Biochemist: The site on this Actinophytocola anti-sigma factor antagonist mixes exposed hydrophobic side chains with charged ones and stretches of loop backbone. How does a binder cover the greasy parts without stranding the polar groups? Ours is a 93-residue minibinder.

The target sequence is: MLRIRRRTVTGGVAIVSVAGEIDLVTADTFRDSLSPHLSDPTTTLLVCDLSQVEFLGCIGLSILVDARSALTARGARLSVVANNPAVLRPVTVTGLRDVLRLSPDLPAALDQSTVD

The starting binder is: SKKEIIKDKKKIAKGLVKKVIKILKKLGATNKIKLVKKDYEKVMKLVDDLLRSGKAPPDIIIEILDNYIKDLKKVYLYATKKYKEKVAKELNN

Folding the sequences together gives this model.
Amino acid sequence: MLRIRRRTVTGGVAIVSVAGEIDLVTADTFRDSLSPHLSDPTTTLLVCDLSQVEFLGCIGLSILVDARSALTARGARLSVVANNPAVLRPVTVTGLRDVLRLSPDLPAALDQSTVD
Amino acid sequence: SKKEIIKDKKKIAKGLVKKVIKILKKLGATNKIKLVKKDYEKVMKLVDDLLRSGKAPPDIIIEILDNYIKDLKKVYLYATKKYKEKVAKELNN
Repeated sequence: MLRIRRRTVTGGVAIVSVAGEIDLVTADTFRDSLSPHLSDPTTTLLVCDLSQVEFLGCIGLSILVDARSALTARGARLSVVANNPAVLRPVTVTGLRDVLRLSPDLPAALDQSTVD
Repeated sequence: SKKEIIKDKKKIAKGLVKKVIKILKKLGATNKIKLVKKDYEKVMKLVDDLLRSGKAPPDIIIEILDNYIKDLKKVYLYATKKYKEKVAKELNN
């Protein structure tokens, strides 16, 4: 089961908040939640808030890496809010901690992305 | 040995992928089959690359495989449930 909320903030910031499990069952739902922001040229920062995610499978990591690549290709950025073992551990063990910009909370994700 | 455990878990994952694909074919879920196949290839490449490079302790590789096997079991159970529902509807029709 996957619950998704999407919102925008001033300055081209889109926020996708996800609760539940990101896995092979829910992969298409998760990918579809990001797609509008990946293709929106007014989006300069996409924040994926995964603080309520209970399971992050390898497919979810792949979707995040692909989203980062798509945004970077047009000068936009991805930030990921991750403060829980269900997200931090899979990102760490797969060696993606240096690839994905992780922040402990939403305020940090907004501040960290503006300093780049 | 931990290398033998990794080999066994890769074999378990391969067997589960085959079961998942088989049940997804019964559902006609062509796009999900493609997603499962691509994900399998990516996970096996990651595991093989980590083994060759020696950049990760074997326990890390085992953890990656365990997480992947857990995901495969989830999608297998989900697909099996959907197939049982499909069969039940056809029998009531």

Structural biologist: Every structure and binding outcome here is computed, and none is measured. The binder's second helix runs from target Leu24 and Asp28 past Ile59 and Cys58 to Thr94. Its third runs back from target Arg89 and Val93 to the loops carrying Phe55, Asp23 and Val25. All swaps are in the binder, and each design is compared with the parent sequence, the best one so far.

Biochemist: Characterise the binding outcome of Val43Glu with Glu63Asn.

Structural biologist: Predicted binding is greatly impaired, with no reliable placement on the target. In the parent sequence, Val43 rests against target Cys58 and Glu63 forms a salt bridge with target Arg89. Putting charge into a nonpolar contact could hurt, as could removing the ion pair.

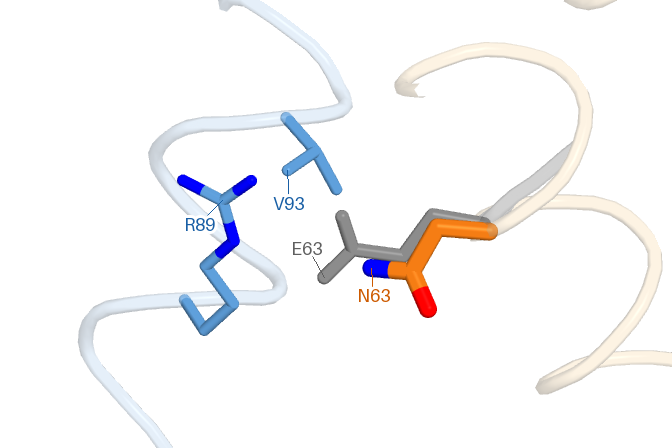
Glu63Asn near target Arg89 and Val93, with the variant laid onto the earlier pose; old side chains are gray, new ones orange and target residues blue. The close-ups each come from a single predicted structure, whose polar contacts are dashed; the text goes by what most predictions agree on, which may be fewer bonds.

Biochemist: Do Lys7Glu and Asp39Asn make this a weaker binder?

Structural biologist: No, a stronger one is predicted, and it becomes the parent sequence. Position 7 has no steady target contact either way. Asn39 lies against target Leu24 and Ile59 as aspartate did, while binder Lys42 gains a hydrogen bond to target Ser62. A neutral amide may be cheaper to bury there, though neither swap is tested alone.

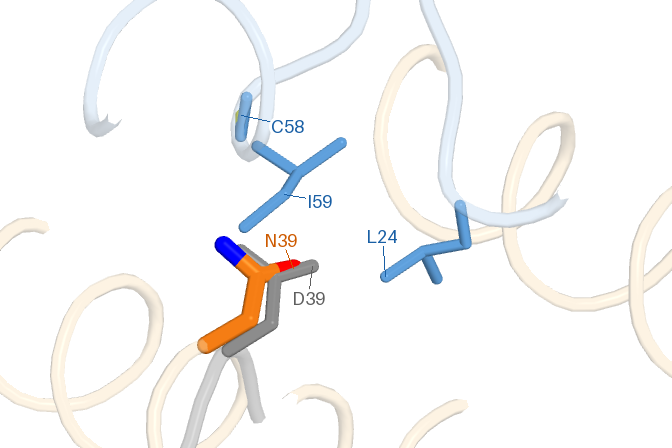
Asp39Asn beside target Leu24, Cys58 and Ile59.

Biochemist: Say what Asn39Ile and Tyr78Val do to the interaction.

Structural biologist: They loosen it greatly in the prediction. Ile39 keeps target Ile59 but loses Leu24, and Val78 still meets target Val25. Binder Lys38 gains a salt bridge to target Asp66, but Lys32, Ile64 and Lys74 each lose a contact. The β-branched replacements may disturb how the helices sit.

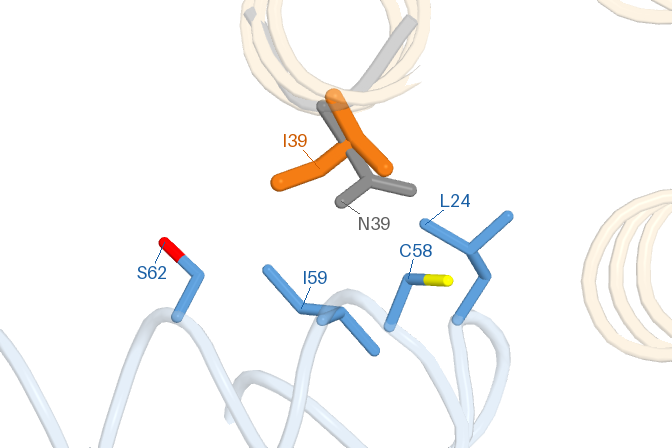
Asn39Ile with target Leu24, Cys58, Ile59 and Ser62.

Biochemist: Could Val43Ser with Ile64Val give a tighter hold?

Structural biologist: No, the modelled hold is far looser. Ser43 only grazes target Cys58. Ile64 covered target Val93 and Thr94, whereas valine just brushes Val93. Binder Lys32 and Lys42 each lose a hydrogen bond too. Shrinking both side chains probably leaves this patch underfilled.

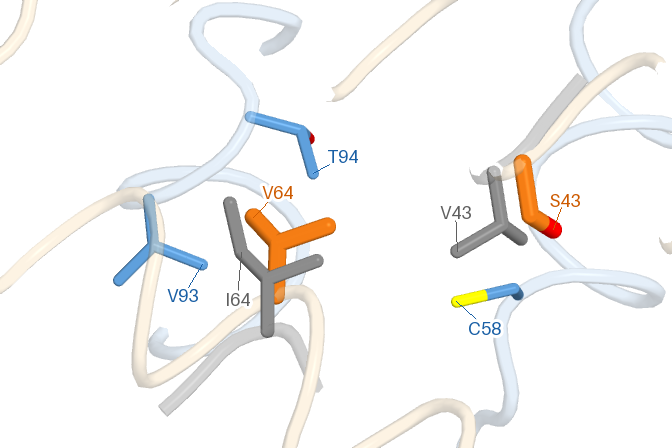
Ile64Val and Val43Ser facing target Cys58, Val93 and Thr94.

Biochemist: Judge the Tyr68Phe, Val75Ala variant: does binding drop?

Structural biologist: No, predicted binding climbs, and both swaps join the parent sequence. Neither residue at 68 steadily touches the target. Ala75 keeps target Leu24 and gives up Val25, while binder Asn67 gains a hydrogen bond to the backbone of target Cys58. The helix may settle more comfortably, but the credit could belong to either swap.

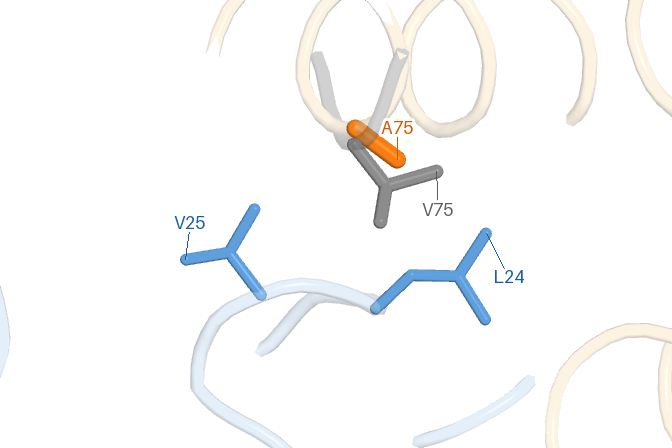
Val75Ala next to target Leu24 and Val25.

Biochemist: What is the binding outcome of Glu63Pro with Lys74Arg?

Structural biologist: Severely impaired binding is predicted. Pro63 loses the salt bridge to target Arg89 and hardly reaches Val93. Arg74 lies against target Phe55 without lysine's bridges to Glu21 and Asp23, and binder Leu46 leaves target Thr94. Ion pairs vanish at both ends of the helix, which proline may also distort.

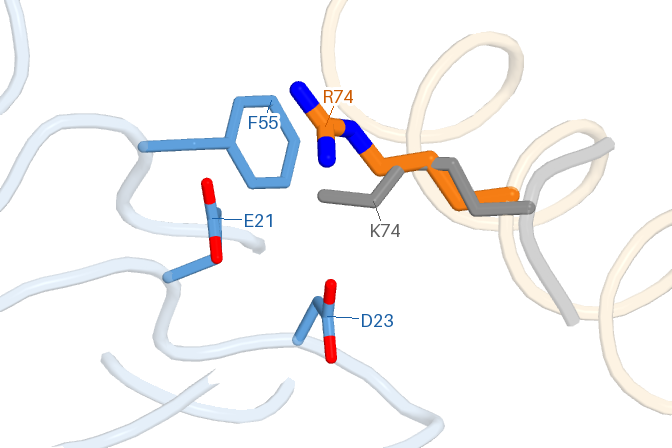
Lys74Arg with target Glu21, Asp23 and Phe55.

Biochemist: Do Glu63Met and Asn67His weaken the binder?

Structural biologist: Yes, it is predicted to be much weaker, and no dependable complex emerges. Methionine cannot replace Glu63's ion pair with target Arg89. Asn67 hydrogen-bonds to the backbone of target Leu56 and Cys58, a geometry that a bulkier imidazole may not reproduce.

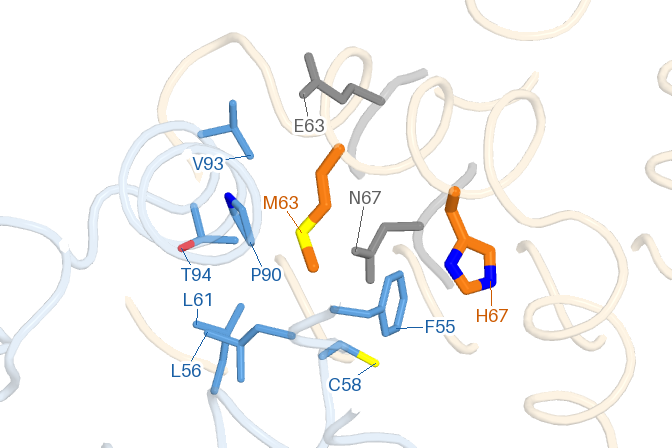
Asn67His and Glu63Met among target Phe55, Leu56, Cys58, Pro90 and Val93.

Biochemist: What do Leu35Ile and Asn39Phe do to the interaction?

Structural biologist: They loosen it sharply in the model. Phe39 adds target Cys58 to Leu24 and Ile59, but Ile35 only skims the surface where leucine met target Ala27 and Ile59. Binder Val43 loses Cys58, and Lys32 loses its bonds to the target's Leu24 backbone and Asp28. The ring may be crowding its neighbours out.

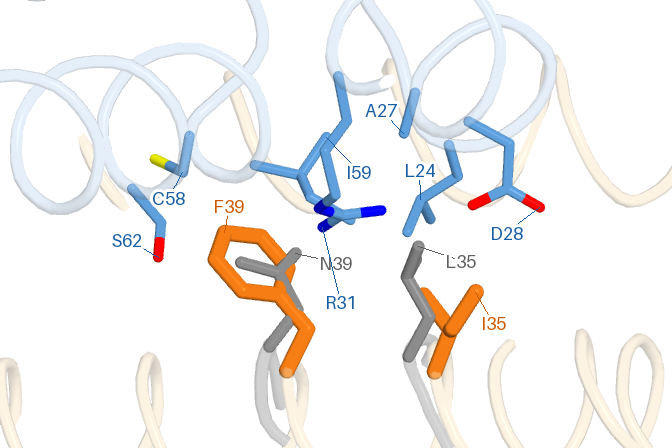
Asn39Phe and Leu35Ile near target Leu24, Asp28, Cys58 and Ile59.

Biochemist: Could Ile60Phe tighten the hold?

Structural biologist: Yes, a tighter hold is predicted, and this becomes the parent sequence. Isoleucine touched target Val93, while phenylalanine spans Thr92 as well. Binder Glu63 no longer packs against target Arg89 but keeps the salt bridge. This lone swap earns the credit, probably by covering more surface at the edge of the site.

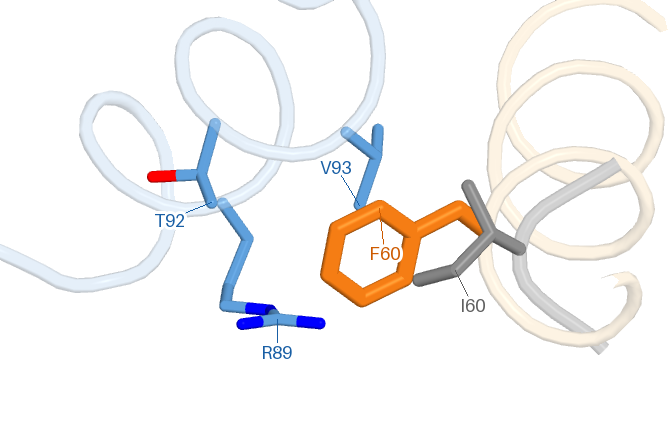
Ile60Phe beside target Arg89, Thr92 and Val93.

Biochemist: Judge Glu63Trp with Tyr78Asp: does binding drop?

Structural biologist: Yes, predicted binding drops steeply. Trp63 trades the bridge to target Arg89 for packing across Cys58, Leu61, Pro90, Val93 and Thr94, while Asp78 lets go of target Val25. The binder shifts: Lys32 loses its polar bonds, Leu35 leaves target Ile59, and Lys38 pairs with target Asp28 but approaches the like-charged Arg31. Extensive local packing apparently cannot offset the wider disruption.

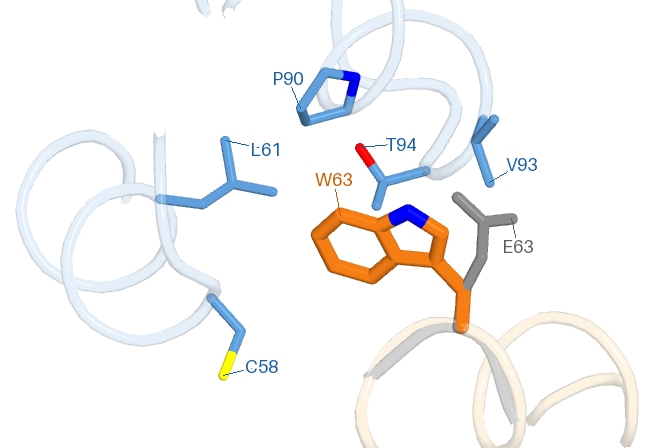
Glu63Trp with target Cys58, Leu61, Pro90, Val93 and Thr94, the old binder laid onto the new pose.

Biochemist: Characterise the outcome of Lys32Ile.

Structural biologist: Predicted binding is impaired. Lysine hydrogen-bonds to the backbone of target Leu24 and pairs with Asp28. Isoleucine does neither and makes only glancing contact with Leu24. Binder Val36 now meets that leucine, evidently without making up the loss.

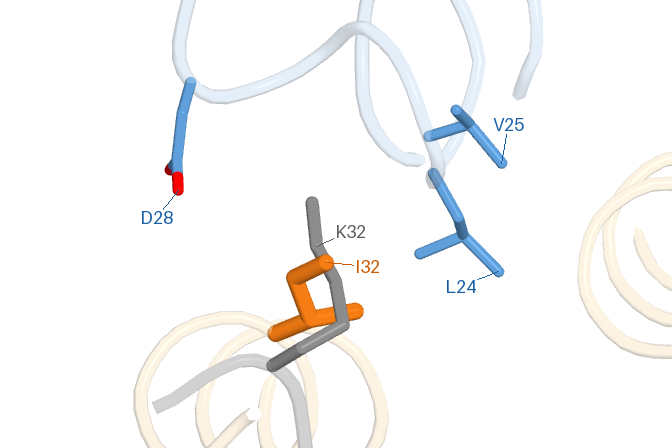
Lys32Ile near target Leu24, Val25 and Asp28.

Biochemist: Do Leu46Val and Asp71Ile make a weaker binder?

Structural biologist: Yes, far weaker by prediction, with no trustworthy pose. Valine may be too short to reach target Thr94 as Leu46 does. Asp71 sits close to the like-charged target Asp23, but it also packs against Phe55 and hydrogen-bonds to the Leu24 backbone, a bond that isoleucine's side chain cannot make.

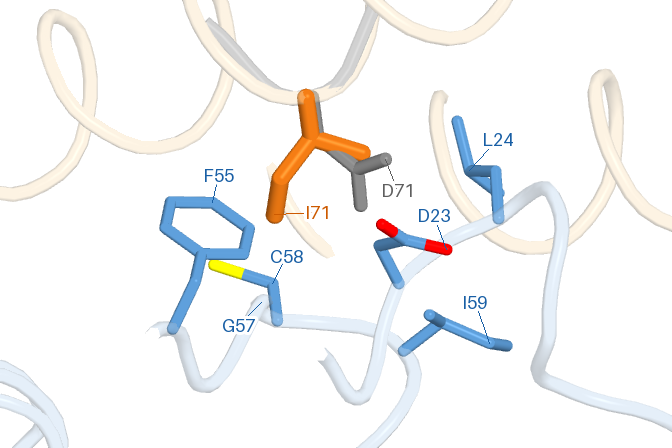
Asp71Ile near target Asp23, Leu24 and Phe55, the variant laid onto the earlier pose.

Biochemist: Say what Lys32Met does to the interaction.

Structural biologist: Nothing notable; the predicted interaction holds, and the parent sequence keeps its lysine. Methionine gives up both polar bonds but lies against target Leu24 and Val25, and binder Leu35 and Val36 also pick up Leu24. A long, flexible chain seems to recover through packing what the shorter, branched isoleucine cannot.

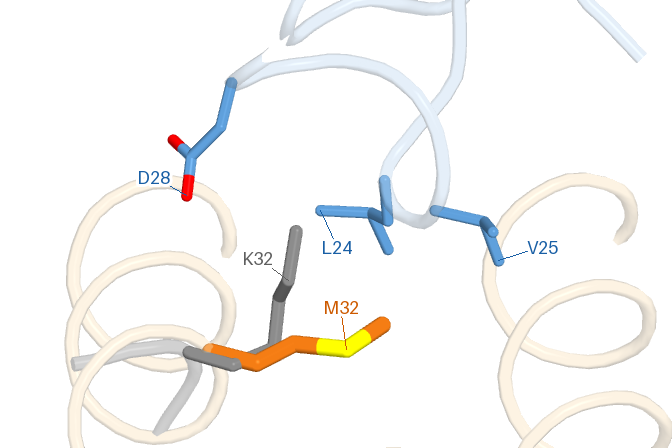
Lys32Met near target Leu24, Val25 and Asp28.

Biochemist: Could Lys32Leu with Asp71Met give a tighter hold?

Structural biologist: No, a much looser one is expected, and the binder finds no convincing position. Both original side chains hydrogen-bond to the backbone of target Leu24, and Lys32 also pairs with target Asp28. Removing both may leave that loop without polar partners.

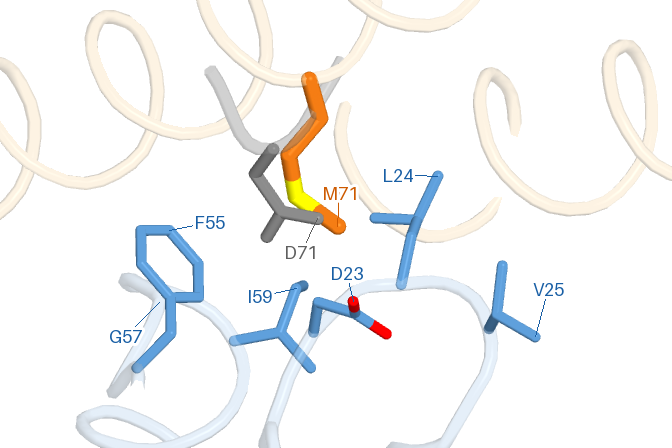
Asp71Met with target Asp23, Leu24, Val25 and Phe55.

Biochemist: Judge the Lys32Glu, Leu35Lys variant: does binding drop?

Structural biologist: Yes, it drops heavily in the prediction, leaving the pose uncertain. Glu32 would face target Asp28 with repulsion in place of attraction. Lys35 would bring a charge to where leucine covers target Ile59. Either could be responsible.

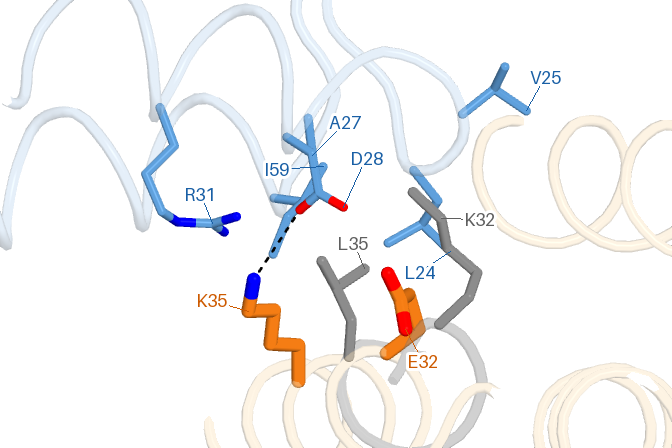
Leu35Lys and Lys32Glu near target Leu24, Asp28, Arg31 and Ile59.

Biochemist: How does binding fare with Leu35Met and Asp71Leu?

Structural biologist: It is predicted to be badly impaired, with no well-defined complex. Methionine could plausibly still cover target Ile59 as Leu35 does. Leucine resembles Asp71 in shape but cannot take over its hydrogen bond to target Leu24. I suspect that loss more, although the pair doesn't isolate it.

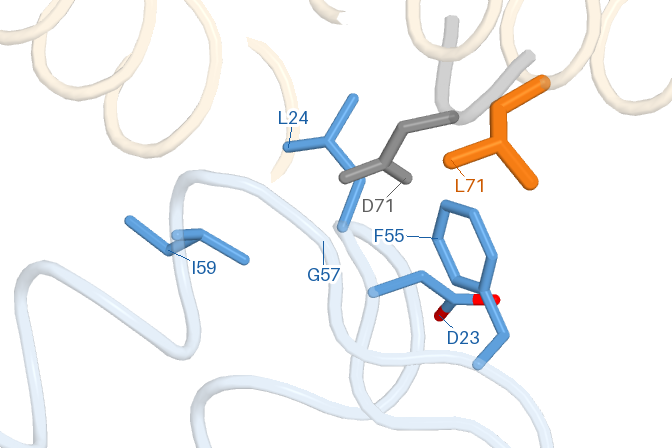
Asp71Leu with target Asp23, Leu24, Phe55 and Ile59.

Biochemist: Do Leu35Ile and Leu46Asn weaken the binder?

Structural biologist: Yes, the model makes it far weaker. Ile35 still meets target Ile59, but Asn46 scarcely reaches target Thr94, and binder Lys32 loses its hydrogen bond to target Leu24. Polarity at 46 and altered branching at 35 may unsettle both ends of the helix's contact.

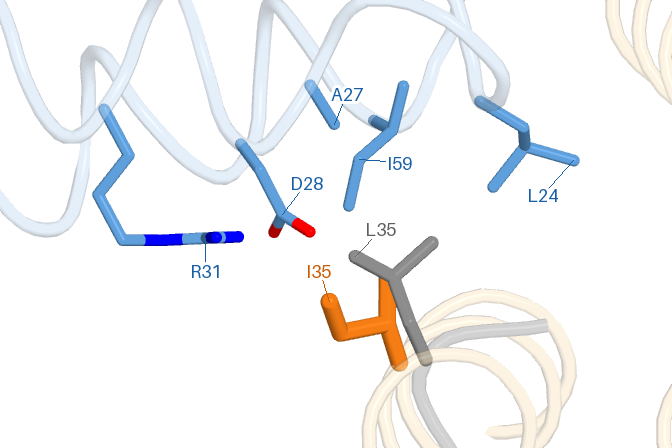
Leu35Ile near target Leu24, Ala27, Asp28 and Ile59.

Biochemist: What do Lys42Leu and Ile64Lys do to the interaction?

Structural biologist: They loosen it drastically in the prediction, and no credible arrangement remains. Leucine cannot supply Lys42's hydrogen bond to target Ser62. Lys64 would put a charge where isoleucine nestles against target Val93 and Thr94, which is probably costly to bury.

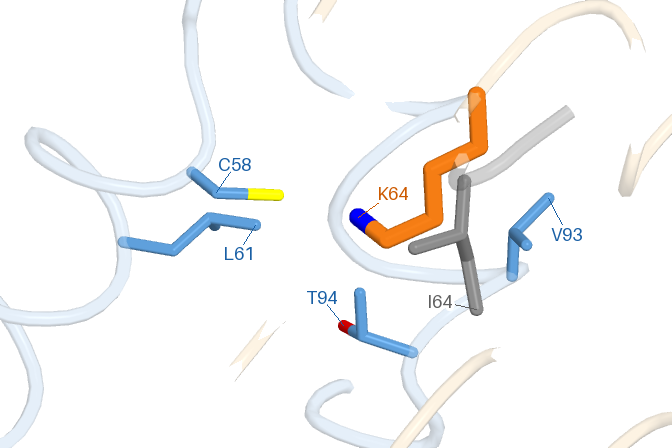
Ile64Lys among target Cys58, Leu61, Val93 and Thr94.

Biochemist: Could Glu63Lys with Asp71Asn tighten the hold?

Structural biologist: No, the predicted hold is far looser, without a reliable pose. Lys63 would confront target Arg89 with its own charge. Asn71 would ease repulsion from target Asp23 and might still hydrogen-bond to Leu24, but the accompanying charge reversal obscures its effect.

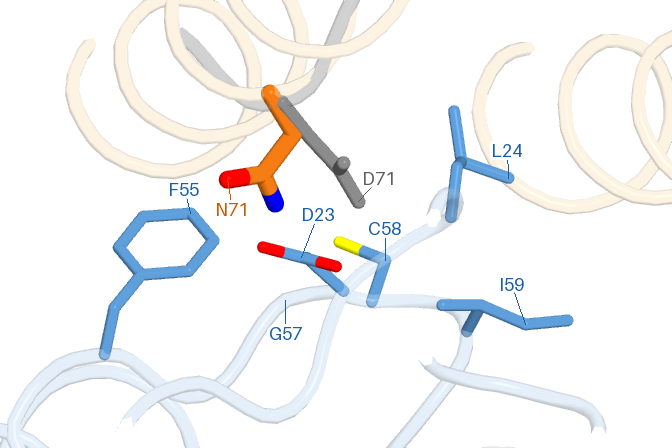
Asp71Asn near target Asp23, Leu24 and Phe55, the variant laid onto the earlier pose.

Biochemist: Which design comes out best overall?

Structural biologist: The one carrying Lys7Glu, Asp39Asn, Ile60Phe, Tyr68Phe and Val75Ala. Its predicted binding is far better than the starting binder's, and its interface is modelled with confidence.

Its sequence is: SKKEIIEDKKKIAKGLVKKVIKILKKLGATNKIKLVKKNYEKVMKLVDDLLRSGKAPPDFIIEILDNFIKDLKKAYLYATKKYKEKVAKELNN

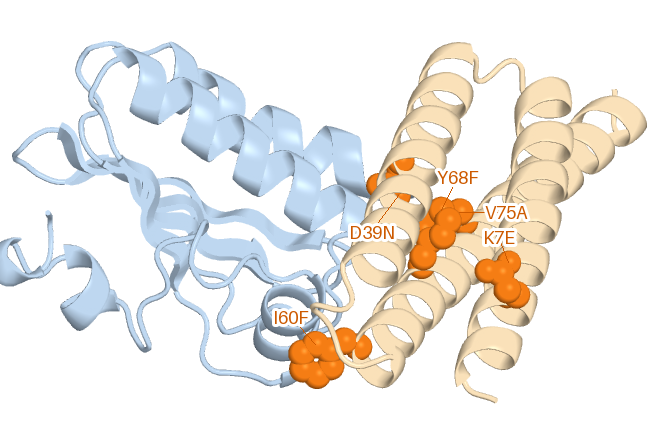
The whole final complex, with the target pale blue, the binder pale orange and side chains that differ from the start as orange spheres.

Biochemist: So what does this target want from a binder?

Structural biologist: The predictions favor fitted hydrophobic packing with well-placed polar partners. Binder Leu35, Val43, Leu46 and Ile64 cover target Ile59, Cys58, Thr94 and Val93, and Tyr78 covers Val25. The clearest gain is an aromatic ring at 60, across target Thr92 and Val93. Compact, neutral Asn39 and small Ala75 suit the surface around target Leu24.

For polar partners, they favor binder Glu63 opposite target Arg89, Lys74 opposite Glu21 and Asp23, and Lys42 at Ser62. Binder Asn67 and Asp71 bond to the target's loop backbone. Position 32 takes lysine to pair with target Asp28, or methionine to pack nearby, and isoleucine does worse.

The predictions disfavor shrinking or charging the hydrophobic contacts, large hydrophobes at 39, and replacing Glu63 or Asp71, despite the latter's acidic neighbour. Those warnings rest on paired swaps, so the blame on any one position remains an inference.